The site on hydroxymyristoyl-ACP dehydratase from a Flavobacteriales bacterium posed a problem of mixed chemistry. Charged arginines lay among nonpolar side chains and stretches of loop backbone, so a binder had to cover greasy surface without depriving polar groups of partners.

The target sequence was: MDAACRSLFHVETFAPLTEGRGWQARAVMNEQHPILQGHFPDRPVMPGVAMVQLAGALLSRGLGRPVHLRSSRVIKFLSPLEPATGTVLDLTLRVTGEEGDSVTCDVSGSCGDRAVFSIKGGFGPLPA

The starting binder, a nanobody, was: EVQLVESGGGLVQAGGSLRLSCVASGITIKNDVLAWYRQPPGNERDWVATITPEKTNYADSVKGRFTVSRDNAKNTLYLQMNSLEPEDTATYYCWDVFVDIWGQGTLVTVSS

Folding the sequences together gives this model.
């Protein structure tokens, strides 16, 4: 599918977790993005695939090497992310395992106190 | 339209240097995670280097010889390659991890 999720968000903050292996980040929605304006002009909704790709990109930043979601035990979209109800997505990425060039990571995203999505999955390099 | 265009490849003798460029259009690469990969003839694509807003990272085979950098004003990613070896012969690609877009590649040939 379309992998142009980067233009949908600007990463405002990115820092290591205070405890454990991982990172926390704040990403701000680009409300003027055509996907949000053209397809659902009355009530735009952030696509789930865009948030998954944001998680992969943030993990790549933290690890200092490119990874993308290769497998998942669980992906949940718990509530929609909409400009009308909030434009800020706070993410936590927790590394729970590592094997070779791949990591297992738990990702959660929220808008204020509202849970938006979560991933429990394996992230690794692009296949050859 | 989002594009990454590599350039700067060519033929160089072992021990020489080259600087590759990757010009982005349709996106701003500031604060992106970008990487260089290479594909030797008849082989799989190998990771070479990554740049993030915080750091750079390199494959062991190029560490100390290659330097990745970016110029945000020109929206351009660079790979400075020094002390080139015949094993560095490959097509070099840039990749923006966030948007999952590859360039079309630029060929580097290192002769002995």
């Amino acid at each position: 599918m379309d992998a142009a999720c980067r233009s949908l968000f600007h990463v405002e903050t990115f820092a290591p977790l205070t405890e454990g292996r991982g990172w926390q980040a704040r990403a701000v929605m680009n409300e003027q993005h055509p996907i949000l304006q053209g397809h659902f002009p009355d009530r735009p909704v952030m696509p789930g695939v865009a948030m998954v790709q944001l998680a992969g990109a943030l993990l790549s930043r933290g690890l200092g090497r490119p990874v993308h979601l290769r497998s998942s035990r669980v992906i949940k979209f718990l509530s929609p992310l909409e400009p009308a109800t909030g434009t800020v997505l706070d993410l936590t990425l927790r590394v729970t395992g590592e094997e070779g060039d791949s990591v297992t990571c738990d990702v959660s995203g929220s808008c204020g106190d509202r849970a938006v999505f979560s991933i429990k999955g394996g992230f690794g390099p692009l296949p050859a | 339209e989002v594009q990454l265009v590599e350039s700067g490849g060519g033929l160089v003798q072992a021990g020489g240097s080259l600087r590759l460029s990757c010009v982005a259009s349709g996106i701003t690469i500031k604060n992106d995670v970008l990487a260089w990969y290479r594909q030797p003839p008849g082989n799989e694509r190998d990771w070479v280097a990554t740049i993030t807003p915080e750091k750079t990272n390199y494959a062991d085979s190029v560490k100390g010889r290659f330097t990745v950098s970016r110029d945000n004003a020109k929206n351009t990613l660079y790979l400075q390659m020094n002390s080139l070896e015949p094993e560095d012969t490959a097509t070099y690609y840039c990749w923006d991890v966030f948007v999952d877009i590859w360039g079309q590649g630029t060929l580097v040939t290192v002769s002995s």

Residues are numbered sequentially along each chain, not by an antibody scheme. Every structure and binding change here was computed, and none was observed in an experiment. Each design was built on the best so far, called the working design, and compared with it. Replacements always refer to the binder.

## Design 1: T28W and P53Y

In the binder, T28 of CDR1 only grazed the target's R6, while P53 of CDR2 packed against the target's R61. The two replacements were predicted to compromise affinity and were dropped. No reliable pose emerged, so neither aromatic ring could be assigned contacts or blame.

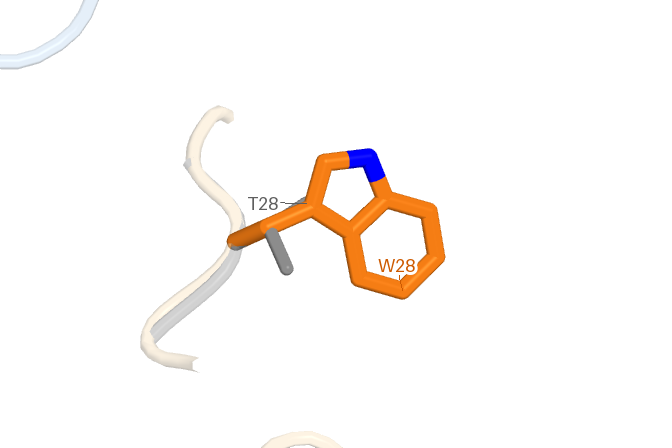
T28W is overlaid on the earlier pose, with no target residue near enough to draw; close-ups show old side chains in gray, new ones in orange and target residues in blue. These views use one predicted model apiece and draw its polar contacts as dashes; the text counts only contacts that most of the models share.

## Design 2: T28Q and P53Y

Glutamine took the place of T28, at the fringe of the target's R6, and tyrosine again replaced the proline resting on the target's R61. The computed verdict on binding was unfavorable. The pose was again uncertain. Suspicion fell on the shared P53Y, although it had not been tested alone.

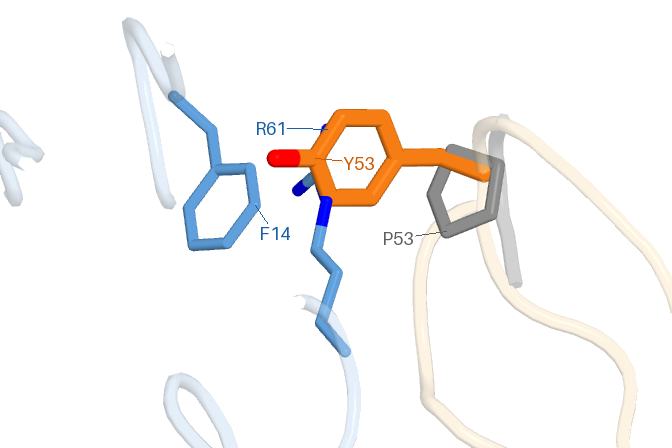
P53Y is overlaid on the earlier pose beside the target's F14 and R61.

## Design 3: G26L and K55L

G26 in CDR1 had no steady contact, and K55 in CDR2 hydrogen-bonded to the backbone of the target's G62. With both replacements, predicted binding was better, and this became the working design.

L26 still lacked a steady partner, and L55 merely brushed the target's G62 and G64. The binder's W47 gained packing on the target's R65, while its T50 and W102 lost the target's P66 and L126, respectively. These contacts did not explain the gain, though removing a positive charge near target arginines may have helped.

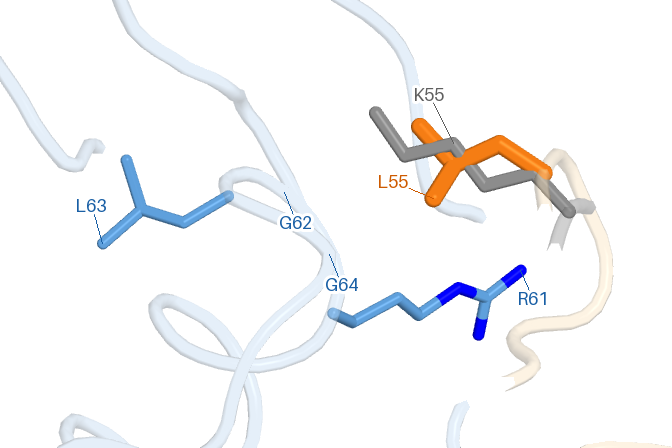
K55L is shown with the target's R61, G62, L63 and G64.

## Design 4: P53Y and D100E

The binder's P53 lay against the target's R61, whereas D100 in CDR3 had no lasting contact. Benchmarked against the working design, this variant ranked far lower for predicted binding. It could not be placed with confidence. Tyrosine at 53 had now accompanied losses with different partners, suggesting that the loop needed proline's rigidity or compactness.

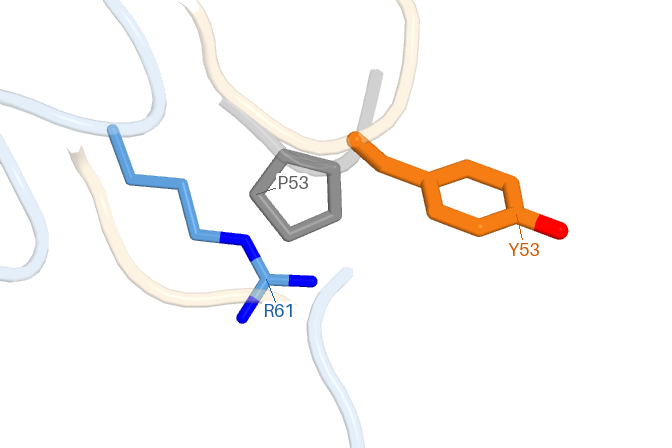
P53Y is superimposed on the earlier pose next to the target's R61.

## Design 5: T50I and V99D

T50 in CDR2 packed on the target's G64 and R65, and V99 in CDR3 lightly touched the target's S7. According to the prediction, the variant bound far better, and it became the working design.

The pose shifted. I50 extended its packing to the target's P66, while D99 packed on the target's S7 and hydrogen-bonded to both S7 and the L8 backbone. The binder's L26 formed a backbone-to-backbone hydrogen bond with the target's R6. Its Y37 gained the target's L126 and its L55 settled on G64, although its W95 lost P66 and L126.

Both replacements made chemical sense: isoleucine offers nonpolar surface to a proline ring, and aspartate accepts hydrogen bonds from hydroxyls and backbone amides. Their shares of the gain could not be separated.

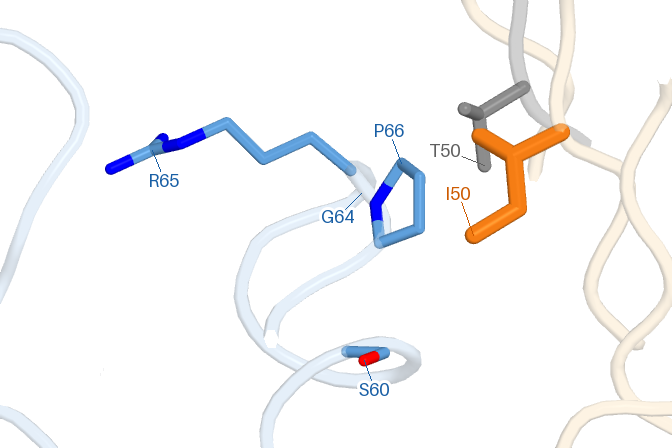
T50I is shown with the target's S60, G64, R65 and P66.

## Design 6: P53R and F98L

The binder's P53 rested on the target's R61, and F98 in CDR3 packed into a nonpolar patch formed by the target's V11, L54, A57 and L58. The pair was predicted to compromise affinity severely.

In a shifted pose, R53 had no steady contact and L98 only skimmed the target's S7, Q53 and L54. The binder's V2 and L26 lost the target's R6, and its D99 lost the bond to L8. Repulsion between the new arginine and the target's R61 was a plausible cause, so the result did not rule out leucine at 98.

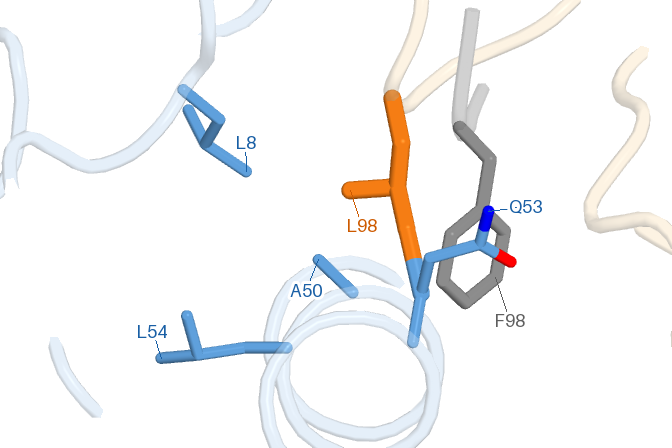
F98L is shown with the old binder overlaid on the new pose, near the target's L8, A50, Q53 and L54.

## Design 7: T52N

T52 in CDR2 packed against the target's R61. The computed call on this single replacement was strongly unfavorable. No dependable pose was found. Threonine's branched shape or its hydroxyl may have supported the loop in a way that asparagine could not.

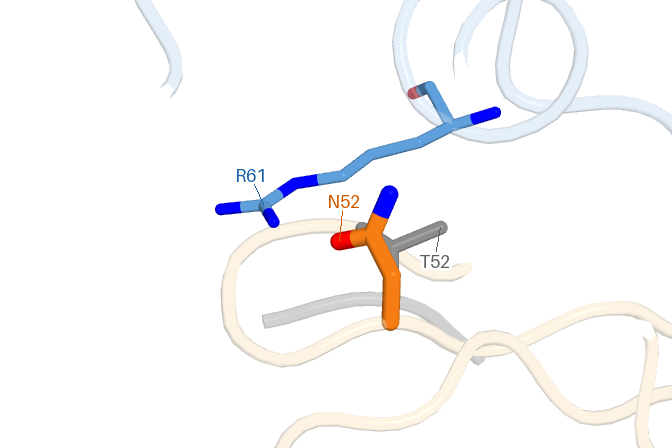
T52N is overlaid on the earlier pose beside the target's R61.

## Design 8: F98D and D99A

The binder's F98 covered the target's nonpolar patch, and its D99 hydrogen-bonded to the target's S7 and L8. With both replaced, predicted binding was far worse.

D98 barely reached the target's A57, and A99 held no steady contact. The binder's L26 and L55 also lost the target's R6 and G64, respectively. Moving the carboxylate along by one residue probably cost twice, putting charge at a greasy surface and removing it from hydrogen-bond donors.

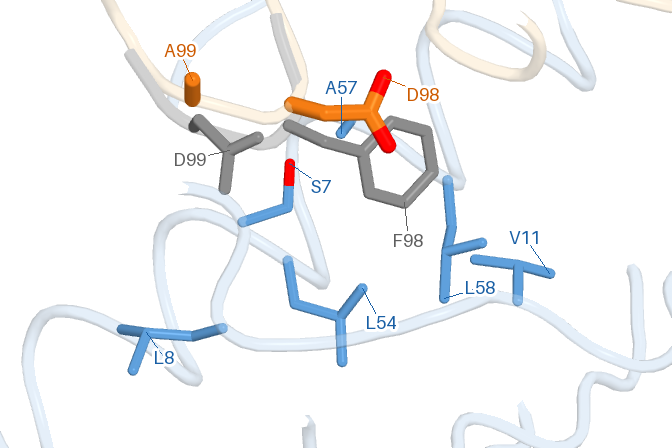
F98D and D99A are shown with the target's S7, L8, V11, L54, A57 and L58.

## Design 9: P53D and D100L

The binder's P53 contacted the target's R61, and its D100 by now packed on the target's Q53. Against the working design, this variant ranked far lower for modelled binding, and its pose was unresolved. Aspartate might seem a natural partner for arginine, but the result fitted a need for proline itself. A contribution from D100L could not be excluded.

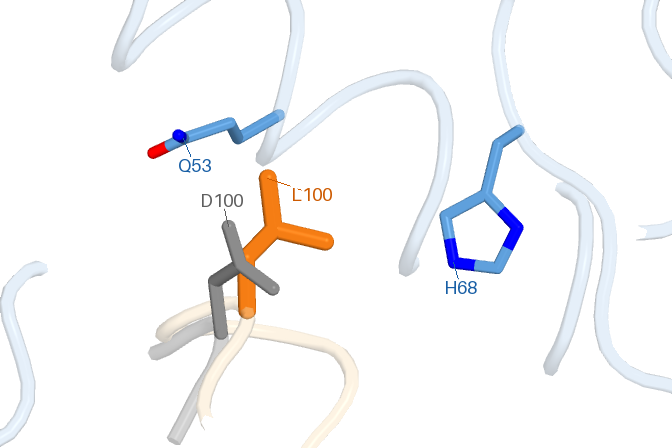
D100L is shown with the target's Q53 and H68.

## Design 10: I27S and V33L

Both replacements lay in CDR1, where I27 brushed the target's C5, R6 and S7, and V33 packed on the target's R61. The prediction was that this variant bound far worse.

The pose moved, and neither new residue kept a steady contact. The binder's L26, L55 and F98 lost the target's R6, G64 and A57, respectively. Serine may have removed nonpolar support from the loop, or the longer leucine may have fitted poorly by the target's R61.

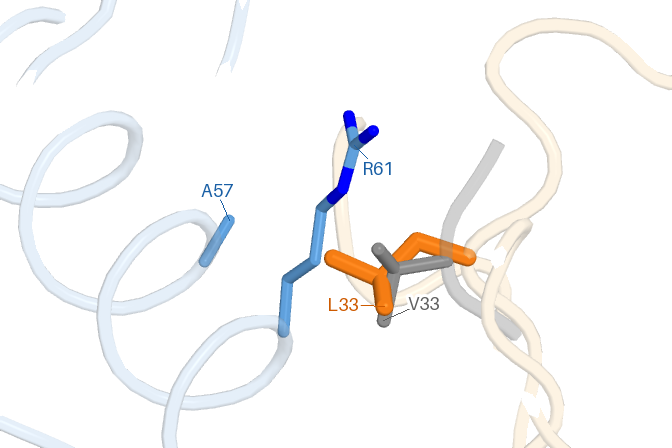
V33L is shown with the target's A57 and R61.

## Design 11: L55V

The binder's L55 packed on the target's G64. Shortening it to valine was predicted to leave affinity about the same, and leucine was kept. V55 scarcely touched that glycine, which suggested that this packing contributed little.

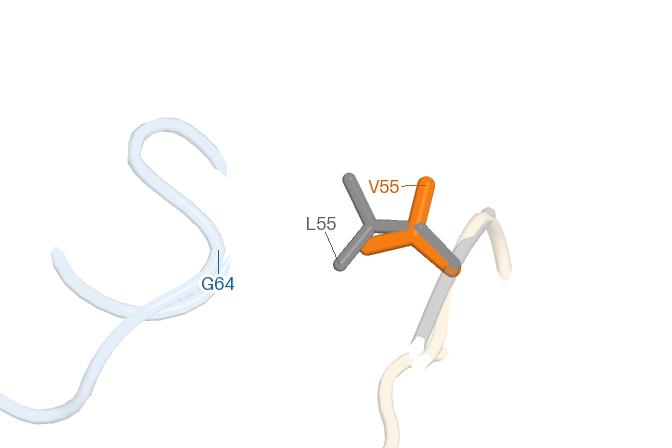
L55V is shown beside the target's G64.

## Design 12: D99E and D100V

The binder's D99 hydrogen-bonded to the target's S7 and L8, and its D100 lay on the target's Q53. The computed effect on binding was unfavorable.

V100 kept its predecessor's contact, but E99 only grazed the target's R6, S7 and L8. The binder's F98 gained the target's L8 and F9, while its V2 and L26 lost R6 and its L55 lost G64. Glutamate keeps the charge but is one carbon longer, which probably spoiled the hydrogen-bond geometry.

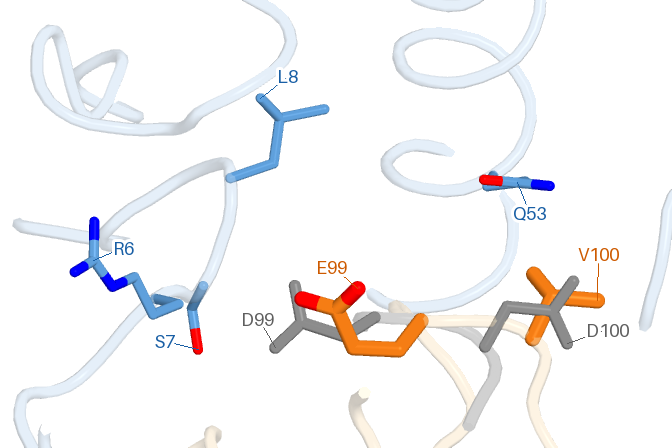
D99E and D100V are shown with the target's R6, S7, L8 and Q53.

## Design 13: F98M

The binder's F98 sat against the target's V11, L54, A57 and L58. With methionine there, predicted binding was better, and this became the working design.

M98 kept the target's V11, L54 and A57 but not L58. The binder's W95 traded the target's H68 for L126, and its E44 lost A128. A flexible nonpolar chain may have settled into the patch more easily than a rigid ring, even while touching less of it.

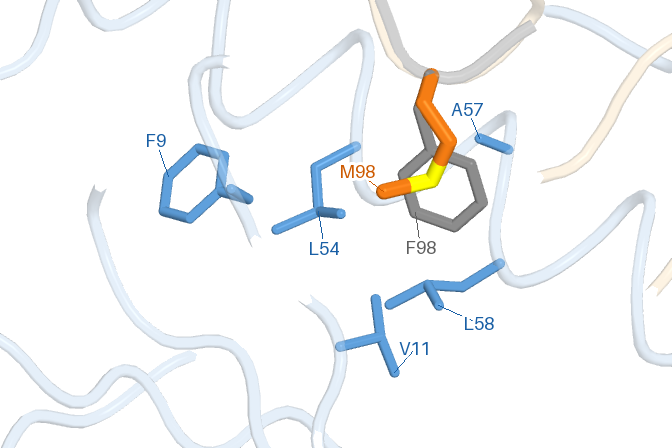
F98M is shown with the target's F9, V11, L54, A57 and L58.

## Design 14: M98L

The binder's M98 packed on the target's V11, L54 and A57. The leucine variant ranked about level with the working design for predicted binding, and methionine stayed. L98 retained the target's L54 and A57 without V11. Either aliphatic side chain apparently served, which pointed to P53R as the likelier problem in design 6.

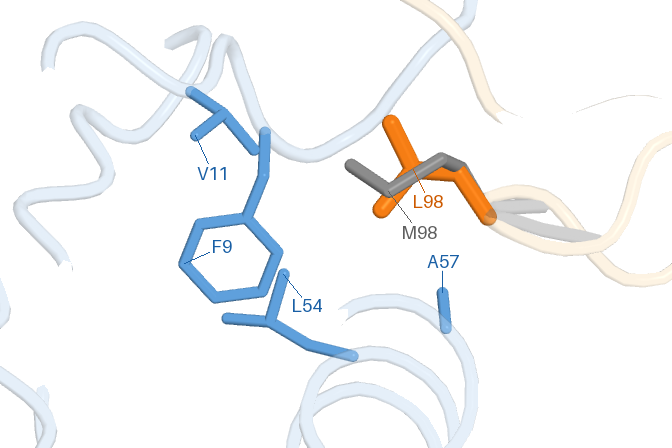
M98L is shown with the target's F9, V11, L54 and A57.

## Design 15: I50T and D100K

The binder's I50 spanned the target's S60, G64, R65 and P66, and its D100 touched the target's Q53. According to the prediction, this variant bound worse.

T50 reached only the target's G64 and R65, while K100 stayed on Q53. The binder's V97 lost a backbone hydrogen bond to the target's Q53, and its D99 lost the bond to L8, although its V97 and E44 gained packing on P66 and A128, respectively. Reduced nonpolar cover at 50, charge reversal at 100, or both could have been responsible.

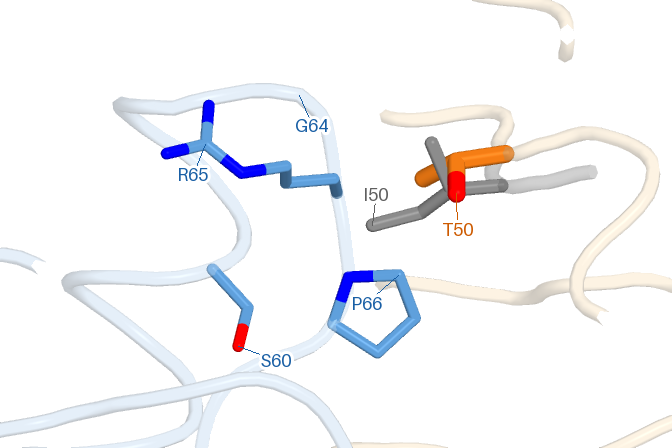
I50T is shown with the target's S60, G64, R65 and P66.

## Design 16: L26F and D100H

The binder's L26 bonded through its backbone to the target's R6, and its D100 packed on the target's Q53. The replacements were predicted to spare affinity without improving it, and were not kept.

F26 and H100 preserved both contacts. Elsewhere, the binder's V97 lost its bond to the target's Q53, its M98 lost V11, its W95 swapped L126 for H68, and its E44 regained A128. A backbone hydrogen bond needs no particular side chain, which may explain the tolerance at 26.

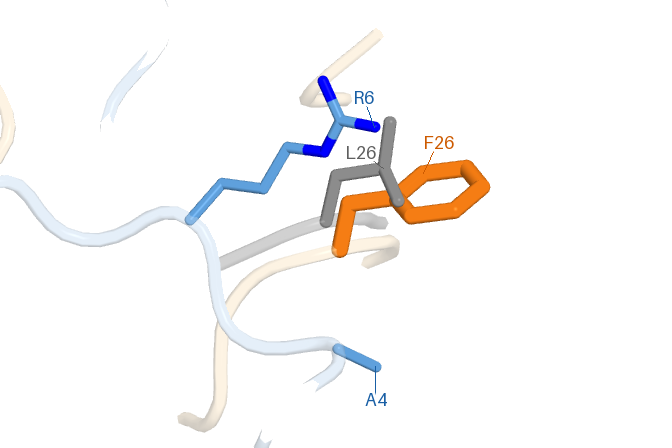
L26F is shown with the target's A4 and R6.

## Design 17: T52V and D100F

The binder's T52 and D100 packed on the target's R61 and Q53, respectively. The computed verdict on binding was unfavorable.

Both new residues kept those contacts, but the binder's W95, V97 and M98 lost their links to the target's L126, Q53 and V11. Design 16 had absorbed the same losses, so they were an incomplete explanation. Valine mimics threonine's shape without its hydroxyl, which may have mattered, though D100F could also have been at fault.

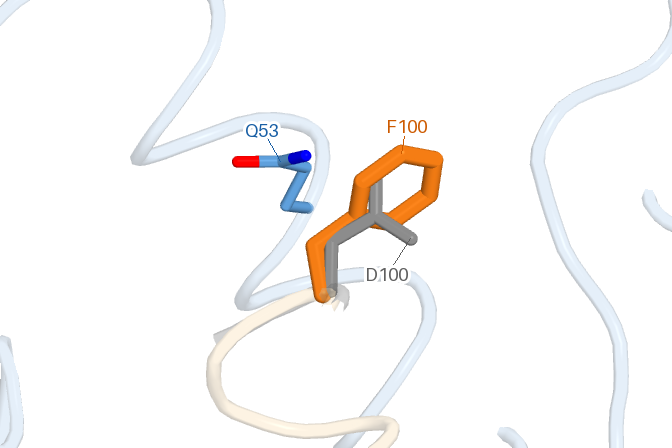
D100F is shown beside the target's Q53.

## Design 18: E54Y

E54 in CDR2 formed a salt bridge with the target's R61. With tyrosine in its place, predicted binding was far worse. No trustworthy pose remained. A neutral ring cannot balance arginine's charge, so the salt bridge was probably an important anchor.

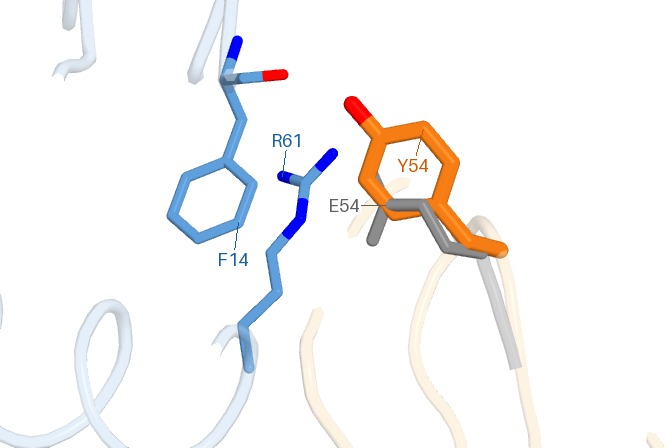
E54Y is overlaid on the earlier pose near the target's F14 and R61.

## Design 19: L26W and N57T

The binder's L26 hydrogen-bonded to the backbone of the target's R6, and N57 in CDR2 to that of the target's G64. Compared with the working design, this variant ranked far lower for predicted binding. Its pose was uncertain. Since position 26 had tolerated phenylalanine, losing asparagine's amide was the likelier cause, but tryptophan's greater bulk remained a possibility.

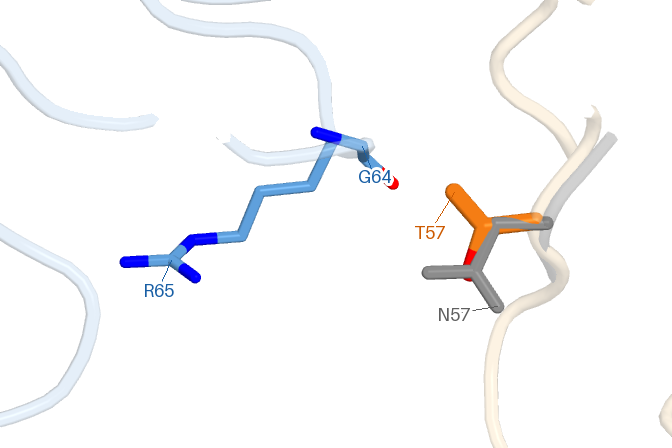
N57T is overlaid on the earlier pose beside the target's G64 and R65.

## What the target wanted

Design 13 was the best overall, carrying G26L, T50I, K55L, F98M and V99D. It had a confidently modelled interface and was predicted to bind far better than the starting nanobody.

Its sequence was: EVQLVESGGGLVQAGGSLRLSCVASLITIKNDVLAWYRQPPGNERDWVAIITPELTNYADSVKGRFTVSRDNAKNTLYLQMNSLEPEDTATYYCWDVMDDIWGQGTLVTVSS

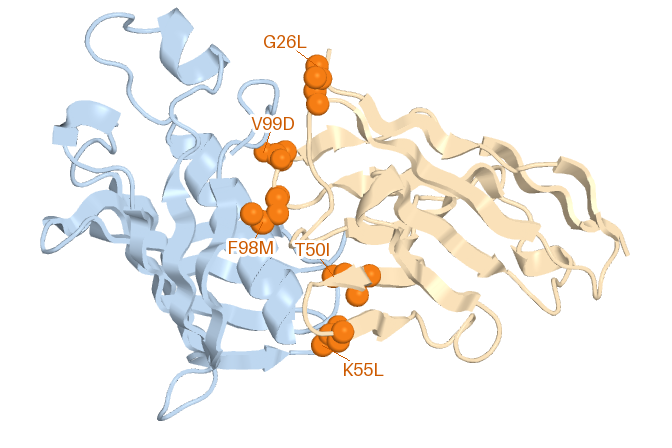
The final complex shows the target in pale blue and the binder in pale orange, with side chains that differ from the start as orange spheres.

Around the target's R61, the predictions favored keeping the binder's V33, T52, P53 and E54, compact packing residues beside a negative charge. Along the target's G64 to P66 loop, they favored nonpolar isoleucine at binder position 50, flanked by W47 and the hydrogen-bonding amide of N57.

In CDR3, they favored a medium-sized aliphatic residue at 98, methionine or leucine, against the target's L54 and A57. Next to it they favored aspartate at 99, whose short reach suited the target's S7 and the L8 backbone. The binder's position 26 took leucine or phenylalanine, and 55 took leucine or valine. Position 100 appeared to tolerate histidine but was never changed alone.

The predictions argued most directly against asparagine at binder position 52 and against giving up the salt bridge at 54. On evidence from paired replacements, they also disfavored replacing P53, putting charge at 98, and lengthening or removing the carboxylate at 99.